The target is the toxin-antitoxin biofilm protein TabA from Enterobacterales.

Target sequence: MPVLIGDKHQDGQLEIDGIVYKTFTADTVTAENRRPETHKKFIDVQYVITGNEWIEFAVRGGSVPQEVNPLQDNYFYQRESLSLNDMLLRAGDYVIFFPWDIHAPLCHKQDPQRVRKMVVKVPLETL

Starting minibinder sequence: MRIKFTEKQIDKLADLVLAGRDRMFKEYGVKPTKDLRASPLSAGIRIPPGAPKEKVLEALREYNR

The predicted pose of the binder on its target:
Amino acid sequence: MPVLIGDKHQDGQLEIDGIVYKTFTADTVTAENRRPETHKKFIDVQYVITGNEWIEFAVRGGSVPQEVNPLQDNYFYQRESLSLNDMLLRAGDYVIFFPWDIHAPLCHKQDPQRVRKMVVKVPLETL
Amino acid sequence: MRIKFTEKQIDKLADLVLAGRDRMFKEYGVKPTKDLRASPLSAGIRIPPGAPKEKVLEALREYNR
């Protein structure tokens, strides 16, 4: 039986066959105020619907998380201990983050931006 | 540290990624940018909005290498 994803103009969350689709709106912060993070159990596909954002990213390597939340599947890092690259995503752009890829989304360089995004969380077990 | 995927897993992931893109275009009214810069990054993969499935597969295979 097909399960419809919610209204195309409405933020929300839906799960289909173990895959989570989350659409939300957020305001960016400067990168110094964003905690870089990883996930262990899923692939994180991030799509920009409106607005733009800078995302900082890196290979985890030997980096050790500052904060570990296994039940939420979130691992946070101290930004100053990482060597991060950055990229600008605009409406229509998307990126795939695999487990243990460090990412810090929802950043701006000068002026705050309001970003509407969809995140699709694909658990490794569904592949 | 990098997880390796089989070809079957790569194909399924590509379909899921493209389904999300199609939802963004059709249901949210997003028009793709004309920027076609596609490459694996040092972490993760950035894929151009208009990339056909074969280009998504190519990027996933390169990341998996």

Every structure and binding outcome here is a computational prediction, not a measurement.

## Round 1: positions 9 and 21

Consider mutating the binder's glutamine 9 to leucine and arginine 21 to tryptophan, which leaves predicted binding about the same. Both sit in the first helix. Position 9 rests against target Leu127 either way. Arg21 contacts target Tyr94, while the broader tryptophan also covers Tyr47, Gly92 and Asp93. Losses elsewhere, including binder Lys12's hydrogen bond to the target backbone, may offset that gain. The starting design remains the incumbent.

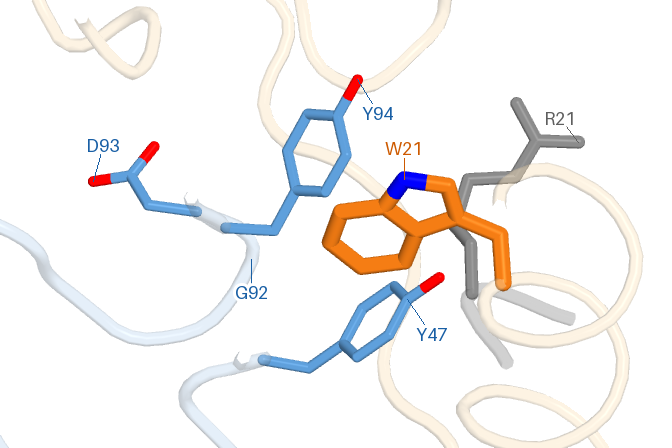
Binder arginine 21 (gray) to tryptophan (orange), with target Tyr47, Gly92, Asp93 and Tyr94 in blue. These views use one predicted model apiece and draw its polar contacts as dashes; the discussion ignores those that don't recur across predictions.

## Round 2: positions 37 and 43

Under the binder loop mutations arginine 37 to lysine and alanine 43 to isoleucine, predicted affinity goes down. Position 37 makes no lasting target contact in either form. Ile43 keeps alanine's contacts with target Ala58 and Val59 but loses Asp101. A branched side chain may fit poorly here, though either mutation could be responsible.

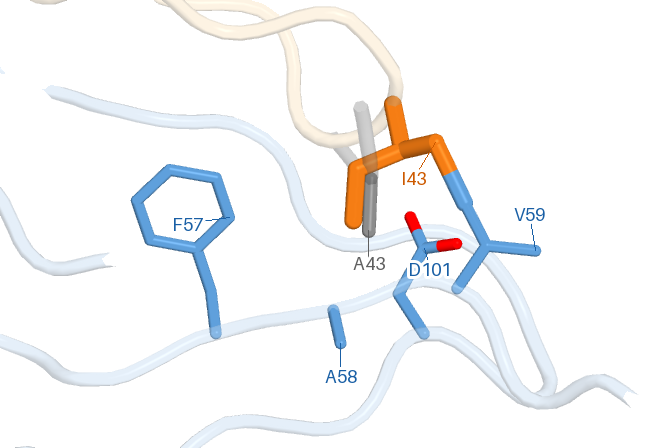
Binder alanine 43 to isoleucine, with target Phe57, Ala58, Val59 and Asp101.

## Round 3: positions 3 and 45

For isoleucine 3 to valine with isoleucine 45 to tyrosine, the predicted effect on binding is roughly null. The binder's shorter Val3 loses target Pro99 and only grazes Leu124. In the binder's strand, Tyr45 gives up contact with target Phe98 but keeps the backbone hydrogen bond to Ile96, which may explain the tolerance. Neither mutation is kept.

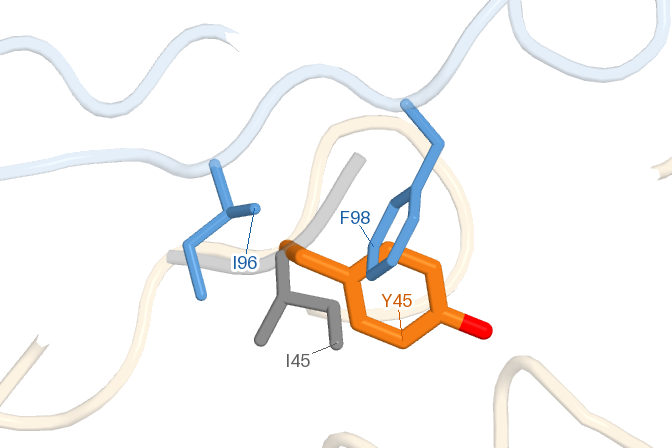
Binder isoleucine 45 to tyrosine, with target Ile96 and Phe98.

## Round 4: positions 13 and 23

Applied to the incumbent, leucine 13 to alanine and arginine 23 to leucine strongly disfavor predicted binding. In the binder's first helix, Leu13 lies against target Ile43 and Phe98, whereas alanine contacts only Leu127. Binder position 23 keeps target Met118 but loses Ile5. Reduced hydrophobic packing is a plausible cause, although the two effects cannot be separated.

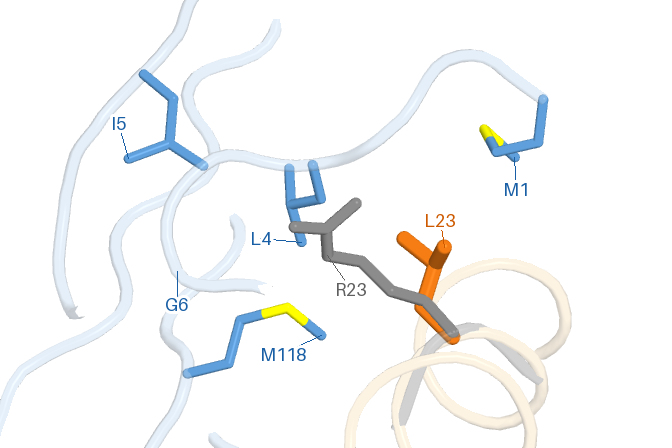
Binder arginine 23 to leucine, with target Leu4, Ile5 and Met118.

## Round 5: positions 31 and 35

For lysine 31 to arginine with aspartate 35 to proline, the prediction is worse binding. Neither binder loop position holds a stable contact with the target before or after, so the contacts do not explain the result.

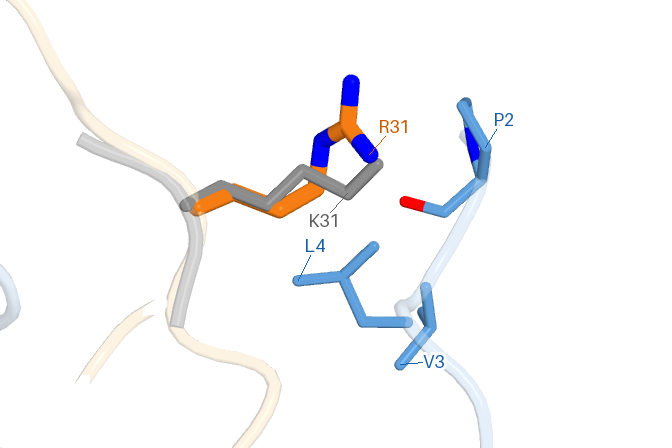
Binder lysine 31 to arginine, with target Pro2, Val3 and Leu4.

## Round 6: position 16

Consider leucine 16 to tyrosine, which tends to leave modelled binding alone. From the binder's first helix, both side chains meet target Ile19 and Val122, and tyrosine also reaches Leu127. Meanwhile, binder Ile3 loses target Leu124. This nonpolar patch seems to have room for a ring without rewarding it, and the incumbent stands.

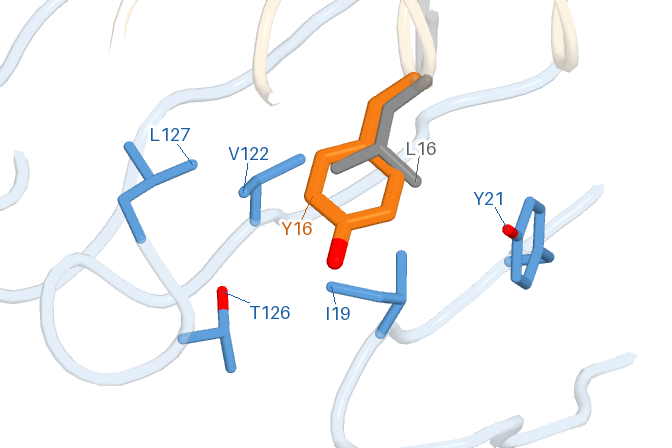
Binder leucine 16 to tyrosine, with target Ile19, Val122 and Leu127.

## Round 7: positions 21 and 46

Under arginine 21 to glutamine and arginine 46 to lysine, predicted affinity goes up. Binder Gln21 still leans on target Tyr94 and adds a hydrogen bond to it, a natural role for an amide. In the binder's strand, Lys46 retains the hydrogen bond to the backbone of target Leu88 but trades a salt bridge with Asp93 for packing against Met87, which suits lysine's hydrocarbon stem. Either change could supply the gain, and both enter the new incumbent.

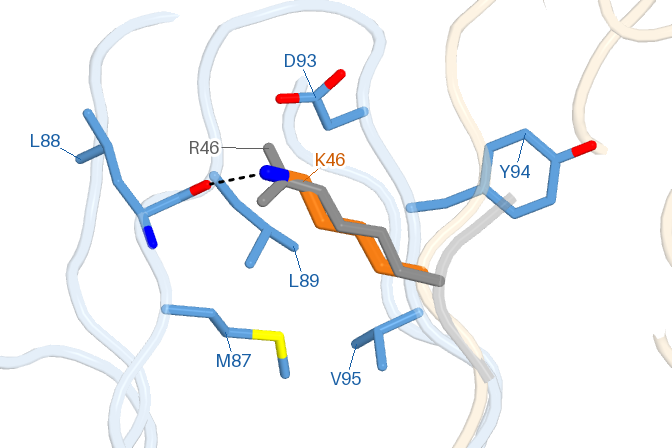
Binder arginine 46 to lysine, with target Met87, Leu88 and Asp93.

## Round 8: position 48

For proline 48 to valine, the computed effect on binding is unfavorable. Just beyond the binder's strand, proline brushes target Gly92, Asp93 and Tyr94, and valine brushes only the latter two. Such faint contacts explain little.

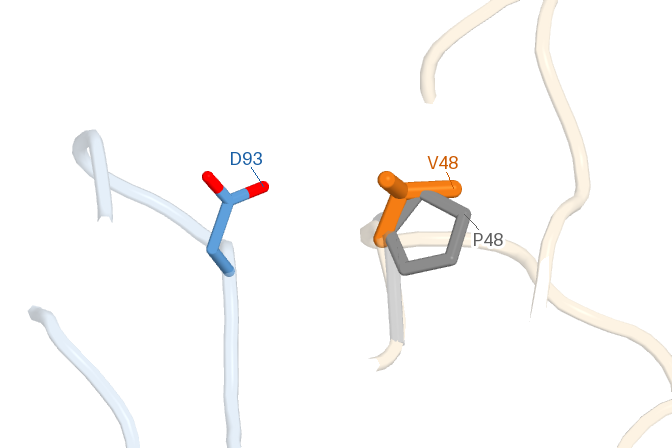
Binder proline 48 to valine, with target Asp93.

## Round 9: positions 9 and 49

Applied to the incumbent, glutamine 9 to asparagine and proline 49 to arginine heavily disfavor modelled binding. Binder Asn9 still meets target Leu127. Pro49, in a binder loop, lies against target Gly92 and Asp93; arginine keeps Gly92 and forms hydrogen bonds with Ala91 and Asp93. However, binder Tyr63 loses its hydrogen bond to target Asp101. That loss, or the loss of proline's rigidity, may outweigh the new bonds, but neither mutation is tested alone.

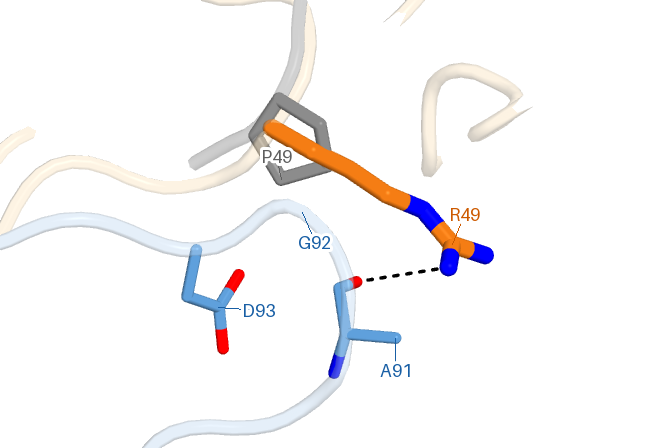
Binder proline 49 to arginine, with target Ala91, Gly92 and Asp93.

## Round 10: position 44

For glycine 44 to asparagine, the call is weaker predicted binding. The backbone of binder Gly44 hydrogen-bonds to target Asp101, while asparagine only skims Ala58, Val59 and Asp101. The bond between binder Gln21 and target Tyr94 also disappears. Glycine allows unusual backbone angles, which this loop may need as it leads into the strand.

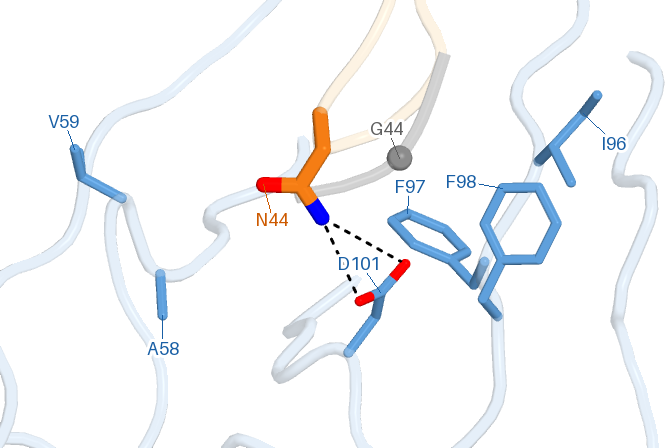
Binder glycine 44 to asparagine, with target Ala58, Val59 and Asp101.

## Round 11: position 21

Consider glutamine 21 to leucine, which is predicted to worsen binding sharply. Binder Leu21 contacts target Tyr47 and Tyr94, but its side chain cannot replace glutamine's hydrogen bond to Tyr94. Binder Ile47 also loses target Ile96. Both losses may contribute. Tryptophan and arginine fared similarly without that bond in round 1, so it looks like an advantage of this incumbent rather than a universal requirement.

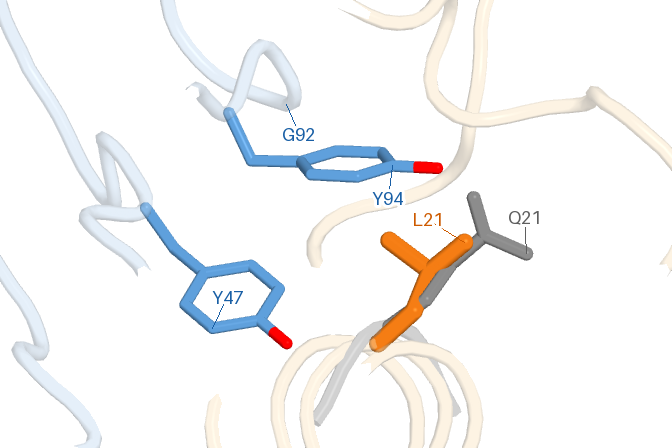
Binder glutamine 21 to leucine, with target Tyr47, Gly92 and Tyr94.

## Round 12: positions 13 and 41

Under leucine 13 to proline and leucine 41 to phenylalanine, predicted affinity falls steeply. The binder shifts on the target. Its Pro13 still meets target Ile43 and Phe98, but proline lacks the backbone NH that a helix uses for hydrogen bonding. In the binder's loop, position 41 leaves target Phe57 and Met87 for Ile96. A distorted helix, an ill-fitting ring or both could drive the shift.

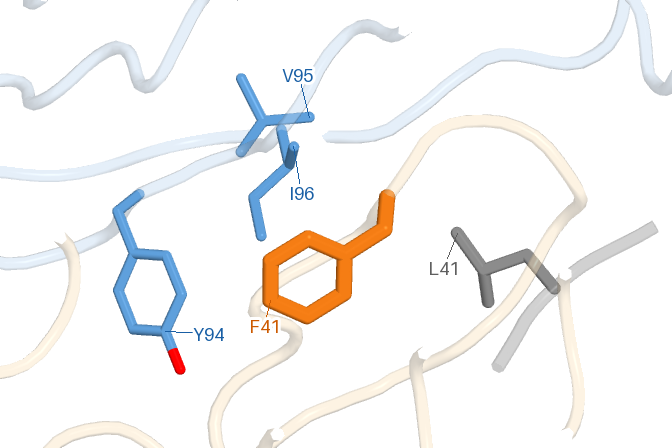
Binder leucine 41 to phenylalanine, the old binder overlaid on the new pose, with target Tyr94, Val95 and Ile96.

## Round 13: position 5

For phenylalanine 5 to leucine, the predicted effect on binding is favorable. In the binder's opening loop, Phe5 touches target Ile43, Phe98, Leu124 and Leu127, while leucine keeps only Phe98. Elsewhere, binder Ile3 regains target Leu124, and binder Ser42 gains contact with target Val59 and a hydrogen bond to the Ala58 backbone. The smaller side chain may let the rest of the binder settle more comfortably. Leu5 joins the incumbent.

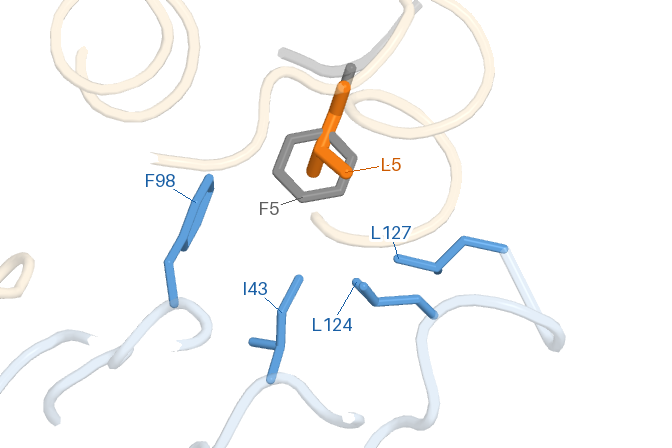
Binder phenylalanine 5 to leucine, with target Ile43, Phe98, Leu124 and Leu127.

## Round 14: position 45

Applied to the incumbent, isoleucine 45 to valine strongly disfavors computed binding. The backbone bond to target Ile96 survives, but binder Gln21 and Ser42 lose their hydrogen bonds to target Tyr94 and Ala58, respectively. Since the larger tyrosine is tolerated in round 3, albeit in a different background, bulk here may help position the binder.

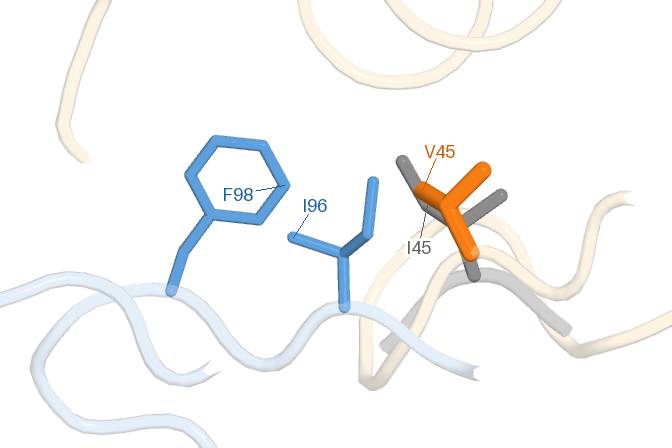
Binder isoleucine 45 to valine, with target Ile96 and Phe98.

## Round 15: position 41

For leucine 41 to isoleucine, the prediction is far worse binding. Both isomers contact target Phe57 and Met87, but their neighbors change: binder Ser42 loses its hold on target Ala58 and Val59, and binder Gly44 loses its bond to target Asp101. Branching closer to the backbone may reshape the loop.

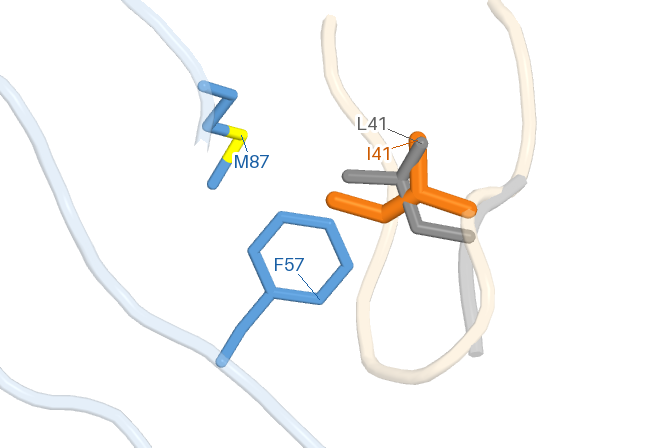
Binder leucine 41 to isoleucine, with target Phe57 and Met87.

## Round 16: positions 27 and 48

Consider glutamate 27 to glutamine with proline 48 to threonine, which leaves expected binding about level. In the binder's first helix, Glu27 only grazes target Leu4 and Lys8, whereas glutamine rests on Leu4 and hydrogen-bonds to the Ile5 backbone. Binder position 48 stays peripheral. Given round 8, a gain at 27 might mask a cost at 48. Neither mutation is kept.

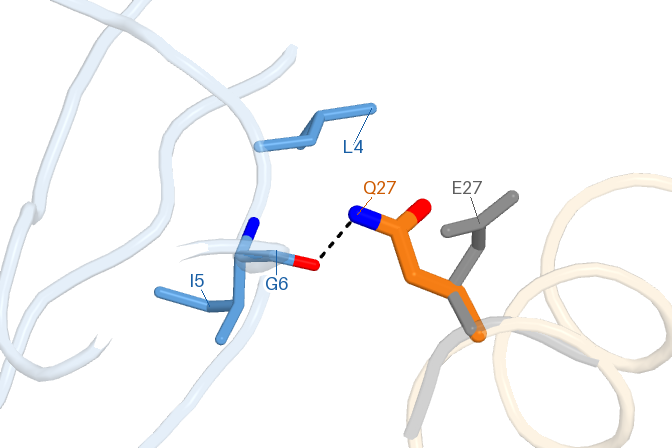
Binder glutamate 27 to glutamine, with target Leu4, Ile5 and Gly6.

## Round 17: positions 47 and 63

Under isoleucine 47 to valine and tyrosine 63 to phenylalanine, predicted affinity drops sharply. In the binder's strand, Ile47 lies against target Tyr94 and Ile96 and pairs with the Tyr94 backbone; valine scarcely reaches Tyr94. In the binder's second helix, Phe63 keeps target Phe98 but, lacking a hydroxyl, loses the hydrogen bond to Asp101. Either loss could account for the drop.

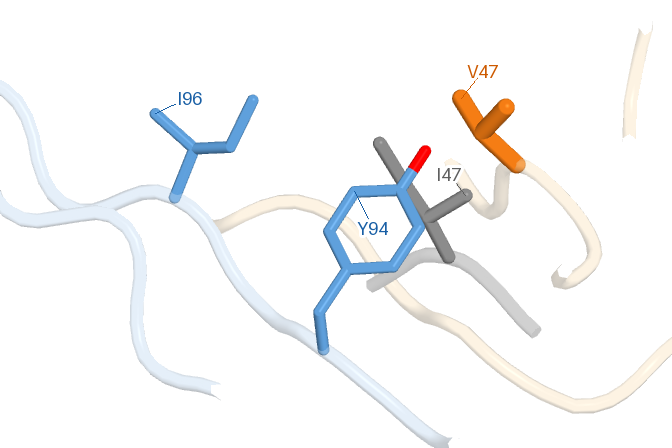
Binder isoleucine 47 to valine, with target Tyr94 and Ile96.

## What the predictions favor

The best design is the incumbent from round 13, carrying phenylalanine 5 to leucine, arginine 21 to glutamine and arginine 46 to lysine. Its predicted binding is far better than the starting design's, and its interface is modelled with confidence.

Final sequence: MRIKLTEKQIDKLADLVLAGQDRMFKEYGVKPTKDLRASPLSAGIKIPPGAPKEKVLEALREYNR

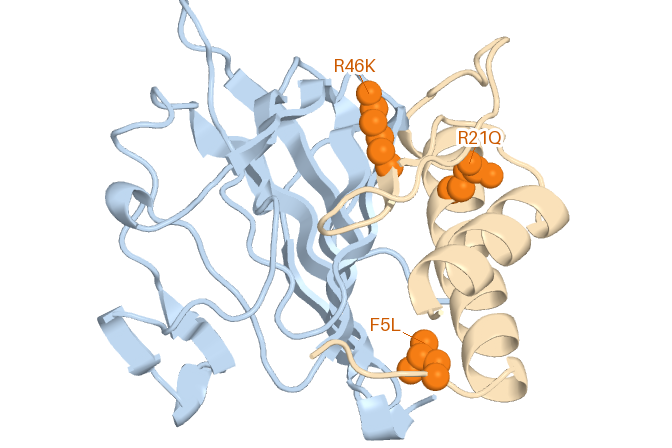
The final complex, with the target pale blue, the binder pale orange and side chains that differ from the start as orange spheres.

The predictions favor a binder strand that pairs with target Tyr94 and Ile96 through Ile47 and Ile45. The loop before it does best with Leu41 against target Phe57 and Met87, followed by small residues: Ser42, Ala43 and Gly44. Nonpolar Leu5 and Leu13 on the binder cover target Phe98, while binder position 16 accepts leucine or tyrosine. The favored polar links join binder Gln21 to target Tyr94, binder Lys46 to the target's Leu88 backbone, and binder Tyr63 to target Asp101.

In the binder, single mutations argue against leucine at 21, isoleucine at 41, asparagine at 44 and valine at 45 or 48. Paired mutations add less certain warnings, notably against replacing Leu13, Ala43, Ile47, Pro49 or Tyr63. Overall, the models favor side chains that preserve the surrounding hydrogen bonds over those that merely add contacts of their own.